Designing an antibody Fv against small ribosomal subunit protein uS9

Target sequence: MAISYQLKSPAFRGLGRRKSSVARVILLKGSGKFTINKREAKEYLKSDIYIKDALQPFDLTQTNNTFDIRVTVRGGGLAGQAGAIRLGIARALLEISADYRSVLKEAKMLTRNTKVKERKKPGLRKARKARQFSKR

Starting heavy (VH) and light (VL) chains, each numbered sequentially: VH: EVQLVESGGGVVQPGRSLRLSCAASEFSSSYSYLHWVRQAPGKGLEWVALIHQKYGLKYYADSVKGRFTISRDNSKNTLYLQMNSLRAEDTAVYYCARMEMGFYGLGYSSDVWGQGTTVTVSS VL: EIVMTQSPAFMSATPGDKVNISCKASQDILNQLNWYQQKPGEAAIFIIQEAGKLNPGISPRFSGSGYGTDFTLTINNIESEDAAYYFCLQRSPKPLTFGGGTKVEIK

A model of the two together, with the target as the first chain:
């Protein structure tokens, strides 16, 4: 039996990639809860450096602690996952306000790093994944 | 620990320019905004401008856009405010501030303010 | 932009009093409100973060409360060294906006 999950407020979504890592990010109005793969973010990422890296888009837009962050991430190491989450957050913030685009673009928060190695893809196609745009 | 000291204030005629400086004991955080905030005599505080320390992104209050320029020199740990075309309403004590938010349970916010430098614009 | 309305603008207090200073936001800012104390000729001191978190080294006579739009700074057992200008600041969203301030005098 699948458990259905209903959101009571607008949810903003973003997909981010960094090296082999892929992160799906959901932002909800909240007080700063940050969960990654159903675990508390500090427990998951282990390092404040990775957490701060992932949260840079909130620093740049001055929206710290105004959203709860839910992330599903896989692939790569923790550094790559933090970068994927960062891009996912930046993209989700664009759904909230177009005013964030200029600051995020200037800080290169919307640019995917293209240094991903192309060789390790047993059963998962690199760069062939269909884009999913969640605007609702 | 960060300490901020402003300088460069003075008395000037309308239409003139001044450059304010804010010397920091260190500029060690990459995720900090540096701010100028002013307080006119008998009035509340008004935010003037900010710059992101790492990325150099700048924002200005509408009251100063086109006249004021914020900048920083990370090698000298110094924040600047170039104030052109000064007006009587720019008369205020000018403070610099370094503001860094705590992130999602990573401790307390770390805000540091200077003591201010006085700018008086009068004929 | 978020308008912060602070009251009262001025107050006089007698040593030992309990005083309250109010800040109201024009929109929901959750707990993103800071309180500062500024004495004449000195840098502002950061006393309360996130509406109610007392900063290290600050007297426990200070406390903060509130969430959403209504916030209060409370000074219990006020002392002569508490004579100062007090102001609130909302940190998010931009632009940063301040309460109009409260000048507290001690008789």
């Amino acid at each position: 039996m699948a458990i259905s999950y209903q959101l009571k407020s607008p949810a903003f979504r973003g997909l981010g990639r960094r090296k082999s890592s892929v992160a799906r990010v959901i932002l909800l109005k909240g007080s700063g809860k940050f969960t990654i793969n159903k675990r508390e973010a500090k427990e998951y990422l282990k390092s404040d450096i990775y957490i701060k890296d992932a949260l840079q888009p909130f620093d740049l837009t001055q929206t710290n602690n105004t959203f709860d962050i839910r992330v599903t991430v896989r692939g790569g190491g923790l550094a790559g996952q933090a970068g994927a989450i960062r891009l996912g957050i930046a993209r989700a913030l664009l759904e909230i306000s177009a005013d964030y685009r200029s600051v995020l673009k200037e800080a290169k928060m919307l640019t995917r790093n293209t240094k991903v190695k192309e060789r390790k893809k047993p059963g998962l196609r690199k760069a062939r994944k269909a884009r999913q745009f969640s605007k609702r | 620990e960060v300490q901020l000291v402003e300088s460069g204030g003075g008395v000037v005629q309308p239409g003139r320019s001044l450059r304010l400086s804010c010397a920091a004991s260190e500029f060690s955080s990459s995720y900090s905004y540096l701010h100028w905030v002013r307080q006119a005599p008998g009035k509340g505080l008004e935010w003037v401008a900010l710059i992101h320390q790492k990325y150099g992104l700048k924002y200005y209050a509408d009251s100063v856009k086109g006249r004021f320029t914020i900048s920083r020199d990370n090698s000298k740990n110094t924040l600047y405010l170039q104030m052109n075309s000064l007006r009587a309403e720019d008369t205020a004590v000018y403070y610099c501030a370094r503001m860094e938010m705590g992130f999602y349970g990573l401790g307390y916010s770390s805000d540091v303010w200077g003591q201010g430098t006085t700018v008086t614009v009068s004929s | 932009e978020i308008v912060m309305t602070q009251s009262p603008a001025f107050m006089s207090a007698t040593p030992g009093d309990k005083v309250n200073i109010s800040c109201k936001a024009s929109q929901d800012i959750l707990n993103q409100l800071n309180w500062y104390q500024q004495k004449p000729g000195e840098a502002a001191i950061f006393i309360i973060q996130e509406a109610g978190k007392l900063n290290p080294g600050i007297s426990p006579r200070f406390s903060g409360s509130g969430y959403g739009t209504d916030f209060t700074l409370t000074i219990n057992n006020i002392e002569s060294e508490d004579a100062a200008y007090y102001f609130c600041l909302q940190r998010s969203p931009k632009p940063l906006t301040f309460g109009g301030g409260t000048k507290v005098e001690i008789k």

All structures and binding changes below were predicted by computation, and none was confirmed by measurement.

1. The first design changed light leucine 96 to tryptophan in CDR-L3, where the leucine had no steady target contact. The predicted effect was stronger binding, and this design became the parent. The indole lay against target Gln62 and hydrogen-bonded to it, while light Asn31 gained a hydrogen bond to target Thr66. The larger ring probably reached where leucine could not.

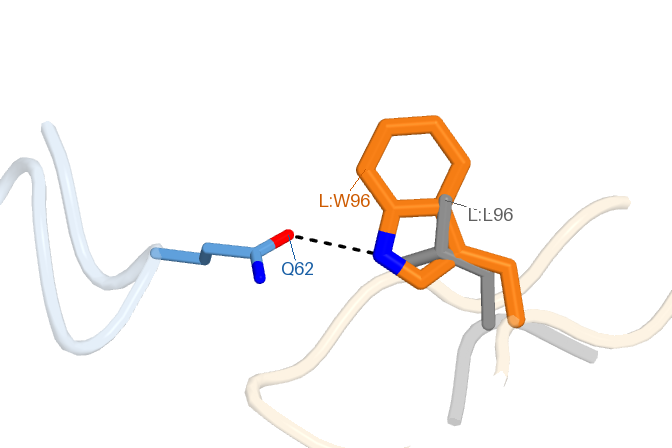
Light leucine 96 to tryptophan beside target Gln62, with the old side chain gray, the new one orange and target residues blue. These views use one predicted model apiece and draw its polar contacts as dashes; only those that persist from model to model count as bonds in the text.

2. Next came light serine 92 to threonine, at a CDR-L3 position whose backbone hydrogen-bonded to target Gln62. The variant was predicted to lose affinity and was set aside. The bond survived, so the contacts did not explain the loss.

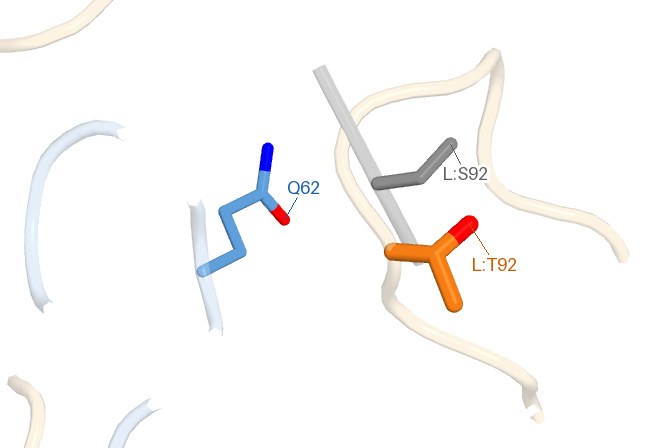
Light serine 92 to threonine, with target Gln62.

3. This design combined heavy tyrosine 55 to valine with light lysine 53 to leucine. The tyrosine, in CDR-H2, had hydrogen-bonded to target Gln56 and touched Leu60 and Ala107, while the lysine, in CDR-L2, only grazed target Asn65. Relative to the parent, the modelled interaction was stronger, and both substitutions were kept. Val55 settled against the target's helical Glu106 and Ala107, and Leu53 against Asn65. The pose shifted, letting heavy Tyr31 hydrogen-bond to target Gln62 and heavy His52 to the backbone of target Leu60. The smaller valine may have allowed this seating.

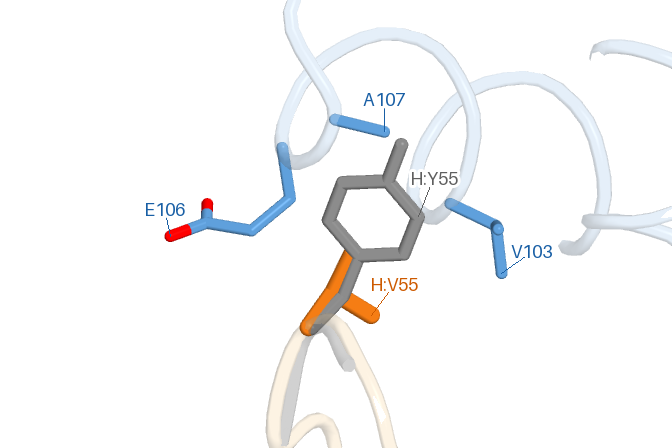
Heavy tyrosine 55 to valine, with target Val103, Glu106 and Ala107.

4. Heavy valine 55 to phenylalanine was paired with heavy glutamate 100 to arginine. The valine had rested on target Glu106 and Ala107, and the CDR-H3 glutamate had brushed Gln62. The predicted grip was looser, so the parent stayed. Phe55 met target Leu60, Ala107 and Met109, and Arg100 found no steady partner. The pose moved and the newly gained heavy Tyr31 and His52 bonds disappeared, perhaps because the ring displaced the binder.

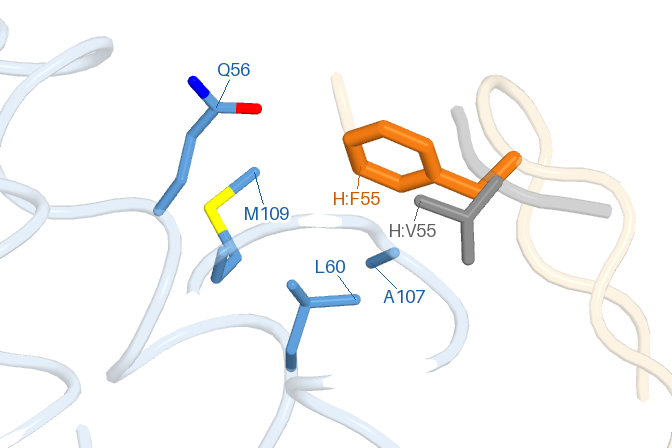
Heavy valine 55 to phenylalanine, with target Gln56, Leu60, Ala107 and Met109.

5. The substitutions here were light glutamine 32 to isoleucine, in CDR-L1, and light serine 92 to threonine. The old residues had hydrogen-bonded to target Thr66 and Tyr100, respectively. The variant showed improved predicted binding and became the parent. Ile32 made nonpolar contact with Thr66, while Thr92 only skimmed target Ile96, Ser97, Asp99 and Tyr100. Threonine alone had fared worse in design 2, making isoleucine the more plausible contributor, although the pose had since changed.

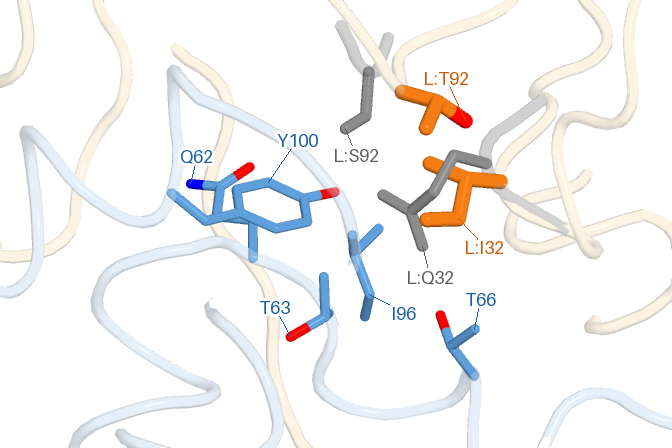
Light glutamine 32 to isoleucine and serine 92 to threonine, with target Gln62, Thr63, Thr66, Ile96 and Tyr100.

6. Heavy valine 55 to tyrosine and light leucine 53 to lysine restored starting residues at positions touching target Glu106 and Ala107, and Asn65, respectively. In the model this looked like a far worse binder, and it was dropped. Tyr55 regained its bond to target Gln56, but Lys53 hardly reached Asn65, and the shifted pose lost the heavy Tyr31 and His52 bonds. The overall seating apparently mattered more than the recovered bond.

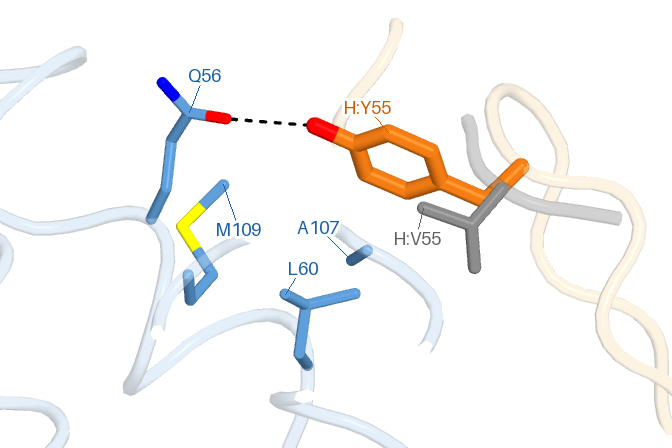
Heavy valine 55 to tyrosine, with target Gln56, Leu60, Ala107 and Met109.

7. Heavy valine 55 to tyrosine was then combined with heavy glutamate 100 to arginine, replacing the residues against target Glu106 and Ala107 and near Gln62. The predicted effect was much weaker binding, and the parent was retained. Tyr55 added contact with target Leu60, but Arg100 engaged nothing steadily. Heavy His52 and Lys54 lost their hold on Leu60, and heavy Met99 its backbone bond to Gln62. Either bulk or the charge reversal could have disturbed them.

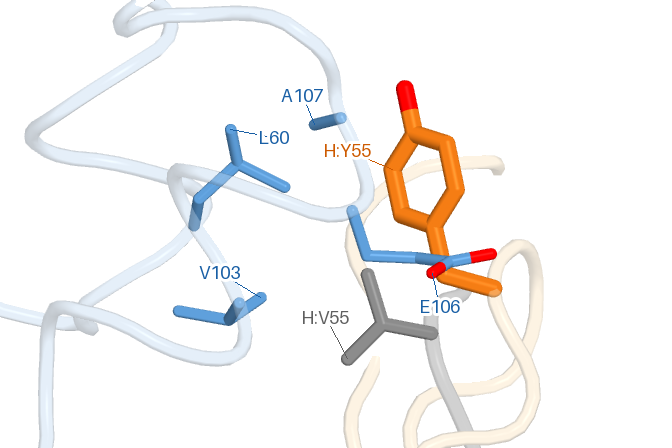
Heavy valine 55 to tyrosine, with target Leu60, Val103, Glu106 and Ala107.

8. This design made the substitutions light asparagine 31 to leucine and light isoleucine 32 to threonine. Both old residues had touched target Thr66, and the asparagine had hydrogen-bonded to it and to the Asn65 backbone. The variant was expected to lose much affinity and was discarded. Leu31 touched target Lys29 and Thr66, but its side chain could not hydrogen-bond, and Thr32 scarcely met Thr66. Both polar and nonpolar contact with this loop had eroded, plausibly explaining the drop.

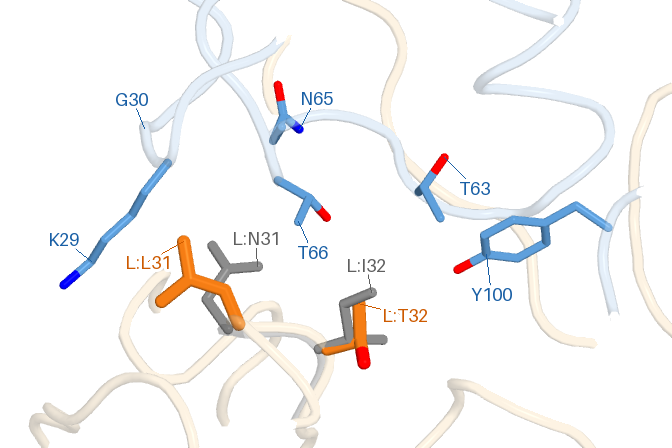
Light asparagine 31 to leucine and isoleucine 32 to threonine, with target Lys29, Asn65 and Thr66 among the residues drawn.

9. In CDR-H1, heavy tyrosine 31 to histidine accompanied heavy tyrosine 33 to tryptophan. Tyr31 had covered target Asp59 and Leu60 and bonded to Gln62, while Tyr33 had bonded to the Leu60 backbone and touched Gln62. Relative to the parent, the computed interaction was far weaker, and neither was kept. His31 retained only Asp59, and Trp33 touched Gln62 and Val103 without the bond. Heavy His52 and Lys54 also released Leu60, suggesting that the cluster around this helix end had loosened.

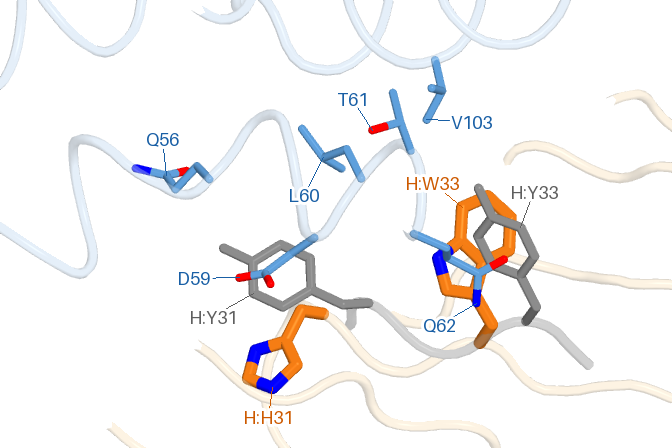
Heavy tyrosine 31 to histidine and tyrosine 33 to tryptophan, with target Gln56, Asp59, Leu60, Thr61, Gln62 and Val103.

10. Light asparagine 31 to tyrosine and light isoleucine 32 to leucine altered the pair holding target Asn65 and Thr66. The predicted grip was far looser, and the parent stood. Tyr31 lay against target Lys29 and Thr66 without hydrogen bonds, and Leu32 moved to Thr63. As in design 8, losing the asparagine's bonds was a likely cost.

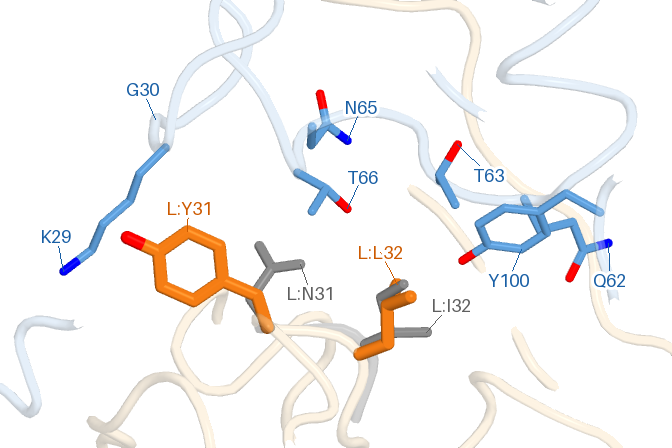
Light asparagine 31 to tyrosine and isoleucine 32 to leucine, with target Lys29, Thr63, Asn65 and Thr66 among the residues drawn.

11. Heavy valine 55 to tyrosine was made alone, again at the contact with target Glu106 and Ala107. The variant showed reduced predicted binding and was not kept. The ring touched both residues and Leu60, but heavy His52 and Lys54 lost Leu60, suggesting that it crowded its neighbours. The drop was smaller than in designs 6 and 7, so light Lys53 and heavy Arg100 had probably carried costs of their own.

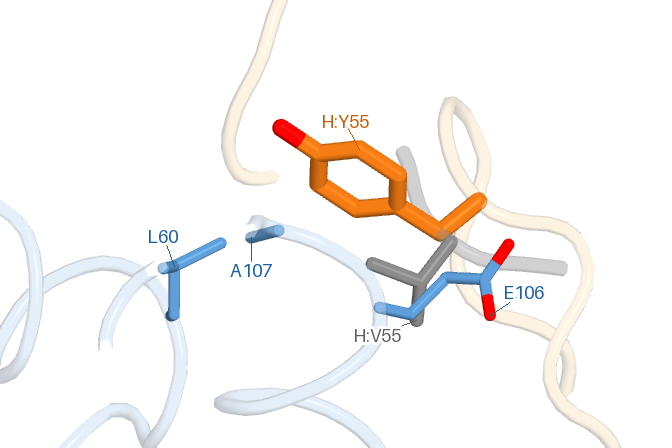
Heavy valine 55 to tyrosine, with target Leu60, Glu106 and Ala107.

12. Heavy tyrosine 33 to methionine was paired with heavy tyrosine 104 to isoleucine. Tyr33 had bonded to the target Leu60 backbone and touched Gln62, while Tyr104, in CDR-H3, had grazed Asn65. The modelled variant looked like neither a better nor a worse binder, so the parent remained. Met33 kept only the Gln62 contact, while Ile104 leaned on Asn65 and bonded to it through its own backbone. Loss and gain may have cancelled.

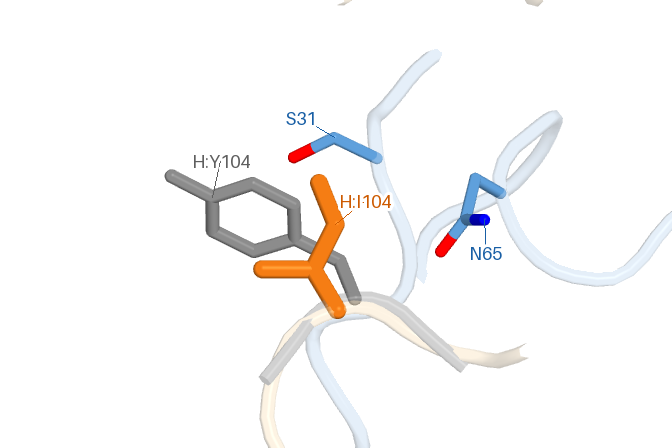
Heavy tyrosine 104 to isoleucine, with target Ser31 and Asn65.

13. Heavy valine 55 to glycine and heavy phenylalanine 103 to arginine replaced side chains resting on target Glu106 and Ala107, and on Leu55, respectively. The computed effect was much weaker binding, and the design was dropped. Neither new residue held the target, and the pose shifted. Glycine has no side chain and arginine poorly suits a leucine surface, so both may have contributed.

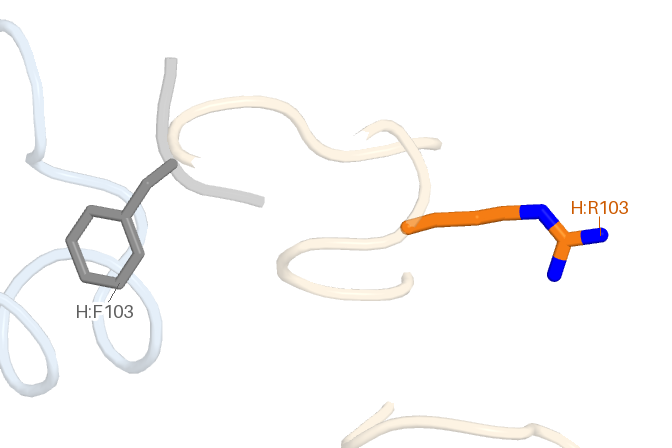
Heavy phenylalanine 103 to arginine, with no target residue close enough to be drawn.

14. This design combined heavy tyrosine 104 to leucine with light isoleucine 32 to valine. The tyrosine had been marginally in touch with target Asn65, and the isoleucine had pressed against Thr66. The variant was predicted to lose affinity and was set aside. Leu104 only brushed target Leu55, Asn64 and Asn65, and Val32 only brushed Thr66 and Tyr100. Valine may have been too short to fill the space.

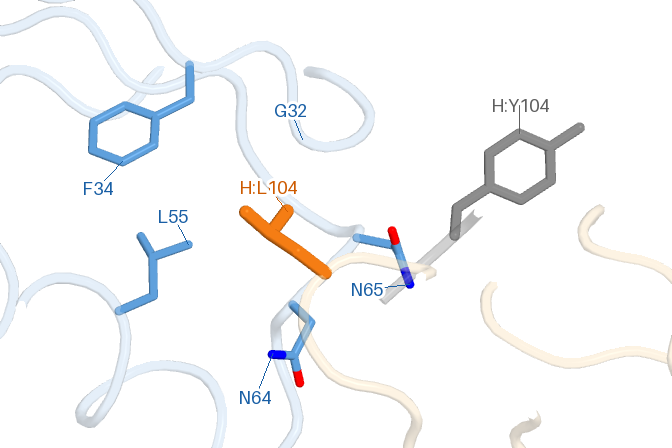
Heavy tyrosine 104 to leucine, with target Gly32, Phe34, Leu55, Asn64 and Asn65.

15. Heavy valine 55 to alanine came with heavy tyrosine 104 to phenylalanine, changing the residues against target Glu106 and Ala107 and near Asn65. Relative to the parent, the predicted interaction was far weaker, and both were discarded. Ala55 kept Glu106 but lost Ala107, while Phe104 met target Leu55. Alanine may have been too small, though these modest contact changes did not explain so large a drop.

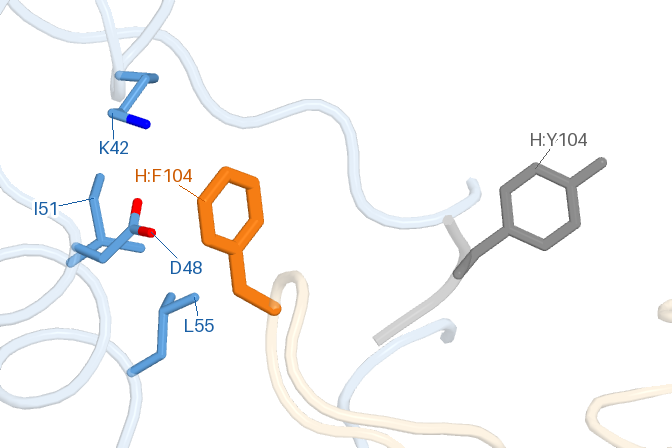
Heavy tyrosine 104 to phenylalanine, with target Lys42, Asp48, Ile51 and Leu55.

16. Heavy serine 32 to asparagine was paired with light isoleucine 32 to leucine. The CDR-H1 serine had skimmed target Gln62, and the isoleucine had rested on Thr66. The predicted grip was about as tight as before, and the parent was kept. Asn32 remained peripheral, and Leu32 again moved to target Thr63. Leucine thus seemed tolerable, pointing to light Tyr31 as the main problem in design 10.

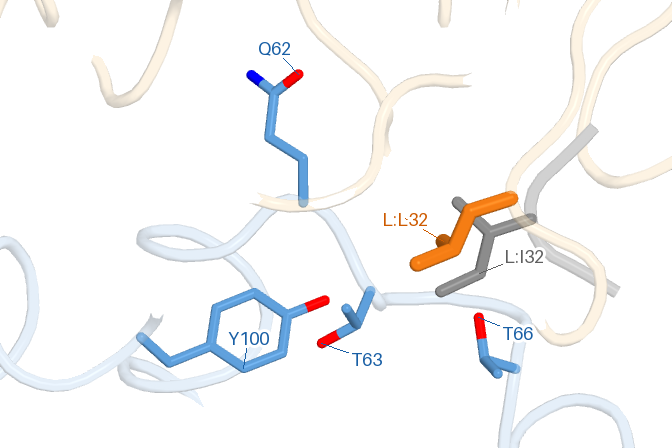
Light isoleucine 32 to leucine, with target Gln62, Thr63, Thr66 and Tyr100.

The best design overall was design 5, predicted to bind far better than the start. It carried heavy Val55 and light Ile32, Leu53, Thr92 and Trp96, and its modelled interface was a confident one.

Final sequences: VH: EVQLVESGGGVVQPGRSLRLSCAASEFSSSYSYLHWVRQAPGKGLEWVALIHQKVGLKYYADSVKGRFTISRDNSKNTLYLQMNSLRAEDTAVYYCARMEMGFYGLGYSSDVWGQGTTVTVSS VL: EIVMTQSPAFMSATPGDKVNISCKASQDILNILNWYQQKPGEAAIFIIQEAGLLNPGISPRFSGSGYGTDFTLTINNIESEDAAYYFCLQRTPKPWTFGGGTKVEIK

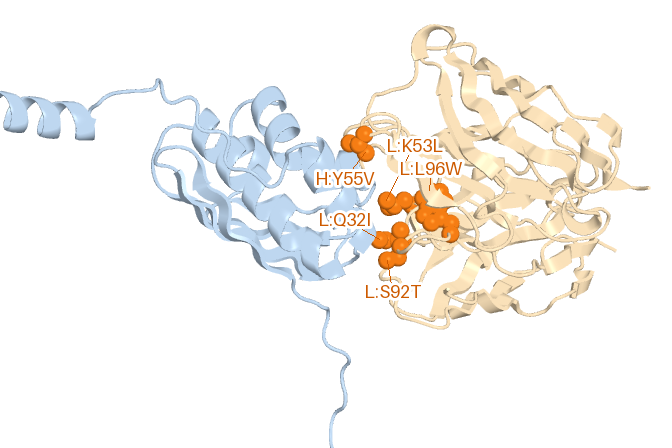
The final complex, with the target pale blue, the binder pale orange and side chains differing from the start as orange spheres.

The predictions favored a binder that held the target's Gln62 to Thr66 loop and the nearby helices together. Around target Leu60 and Gln62, they favored keeping heavy Tyr31, Tyr33, His52 and Met99 as hydrogen-bond partners, although methionine at heavy 33 was tolerated alongside heavy Ile104. Target Asn65 and Thr66 were best served by a small hydrogen-bonding amide at light 31, with isoleucine or perhaps leucine at light 32 and leucine at light 53. Target Glu106 and Ala107 suited a compact, branched valine at heavy 55, and target Leu55 was covered by the nonpolar ring of heavy Phe103. Tryptophan at light 96 was the only gain shown in isolation, although its direct contact with Gln62 did not persist in the final pose.

The predictions disfavored aromatic or very small residues at heavy 55, bulky replacements for light Asn31, shorter side chains at light 32, arginine at heavy 100 or 103, and heavy His31 together with Trp33. Most of these were tested only in pairs, so their individual costs remained inferences.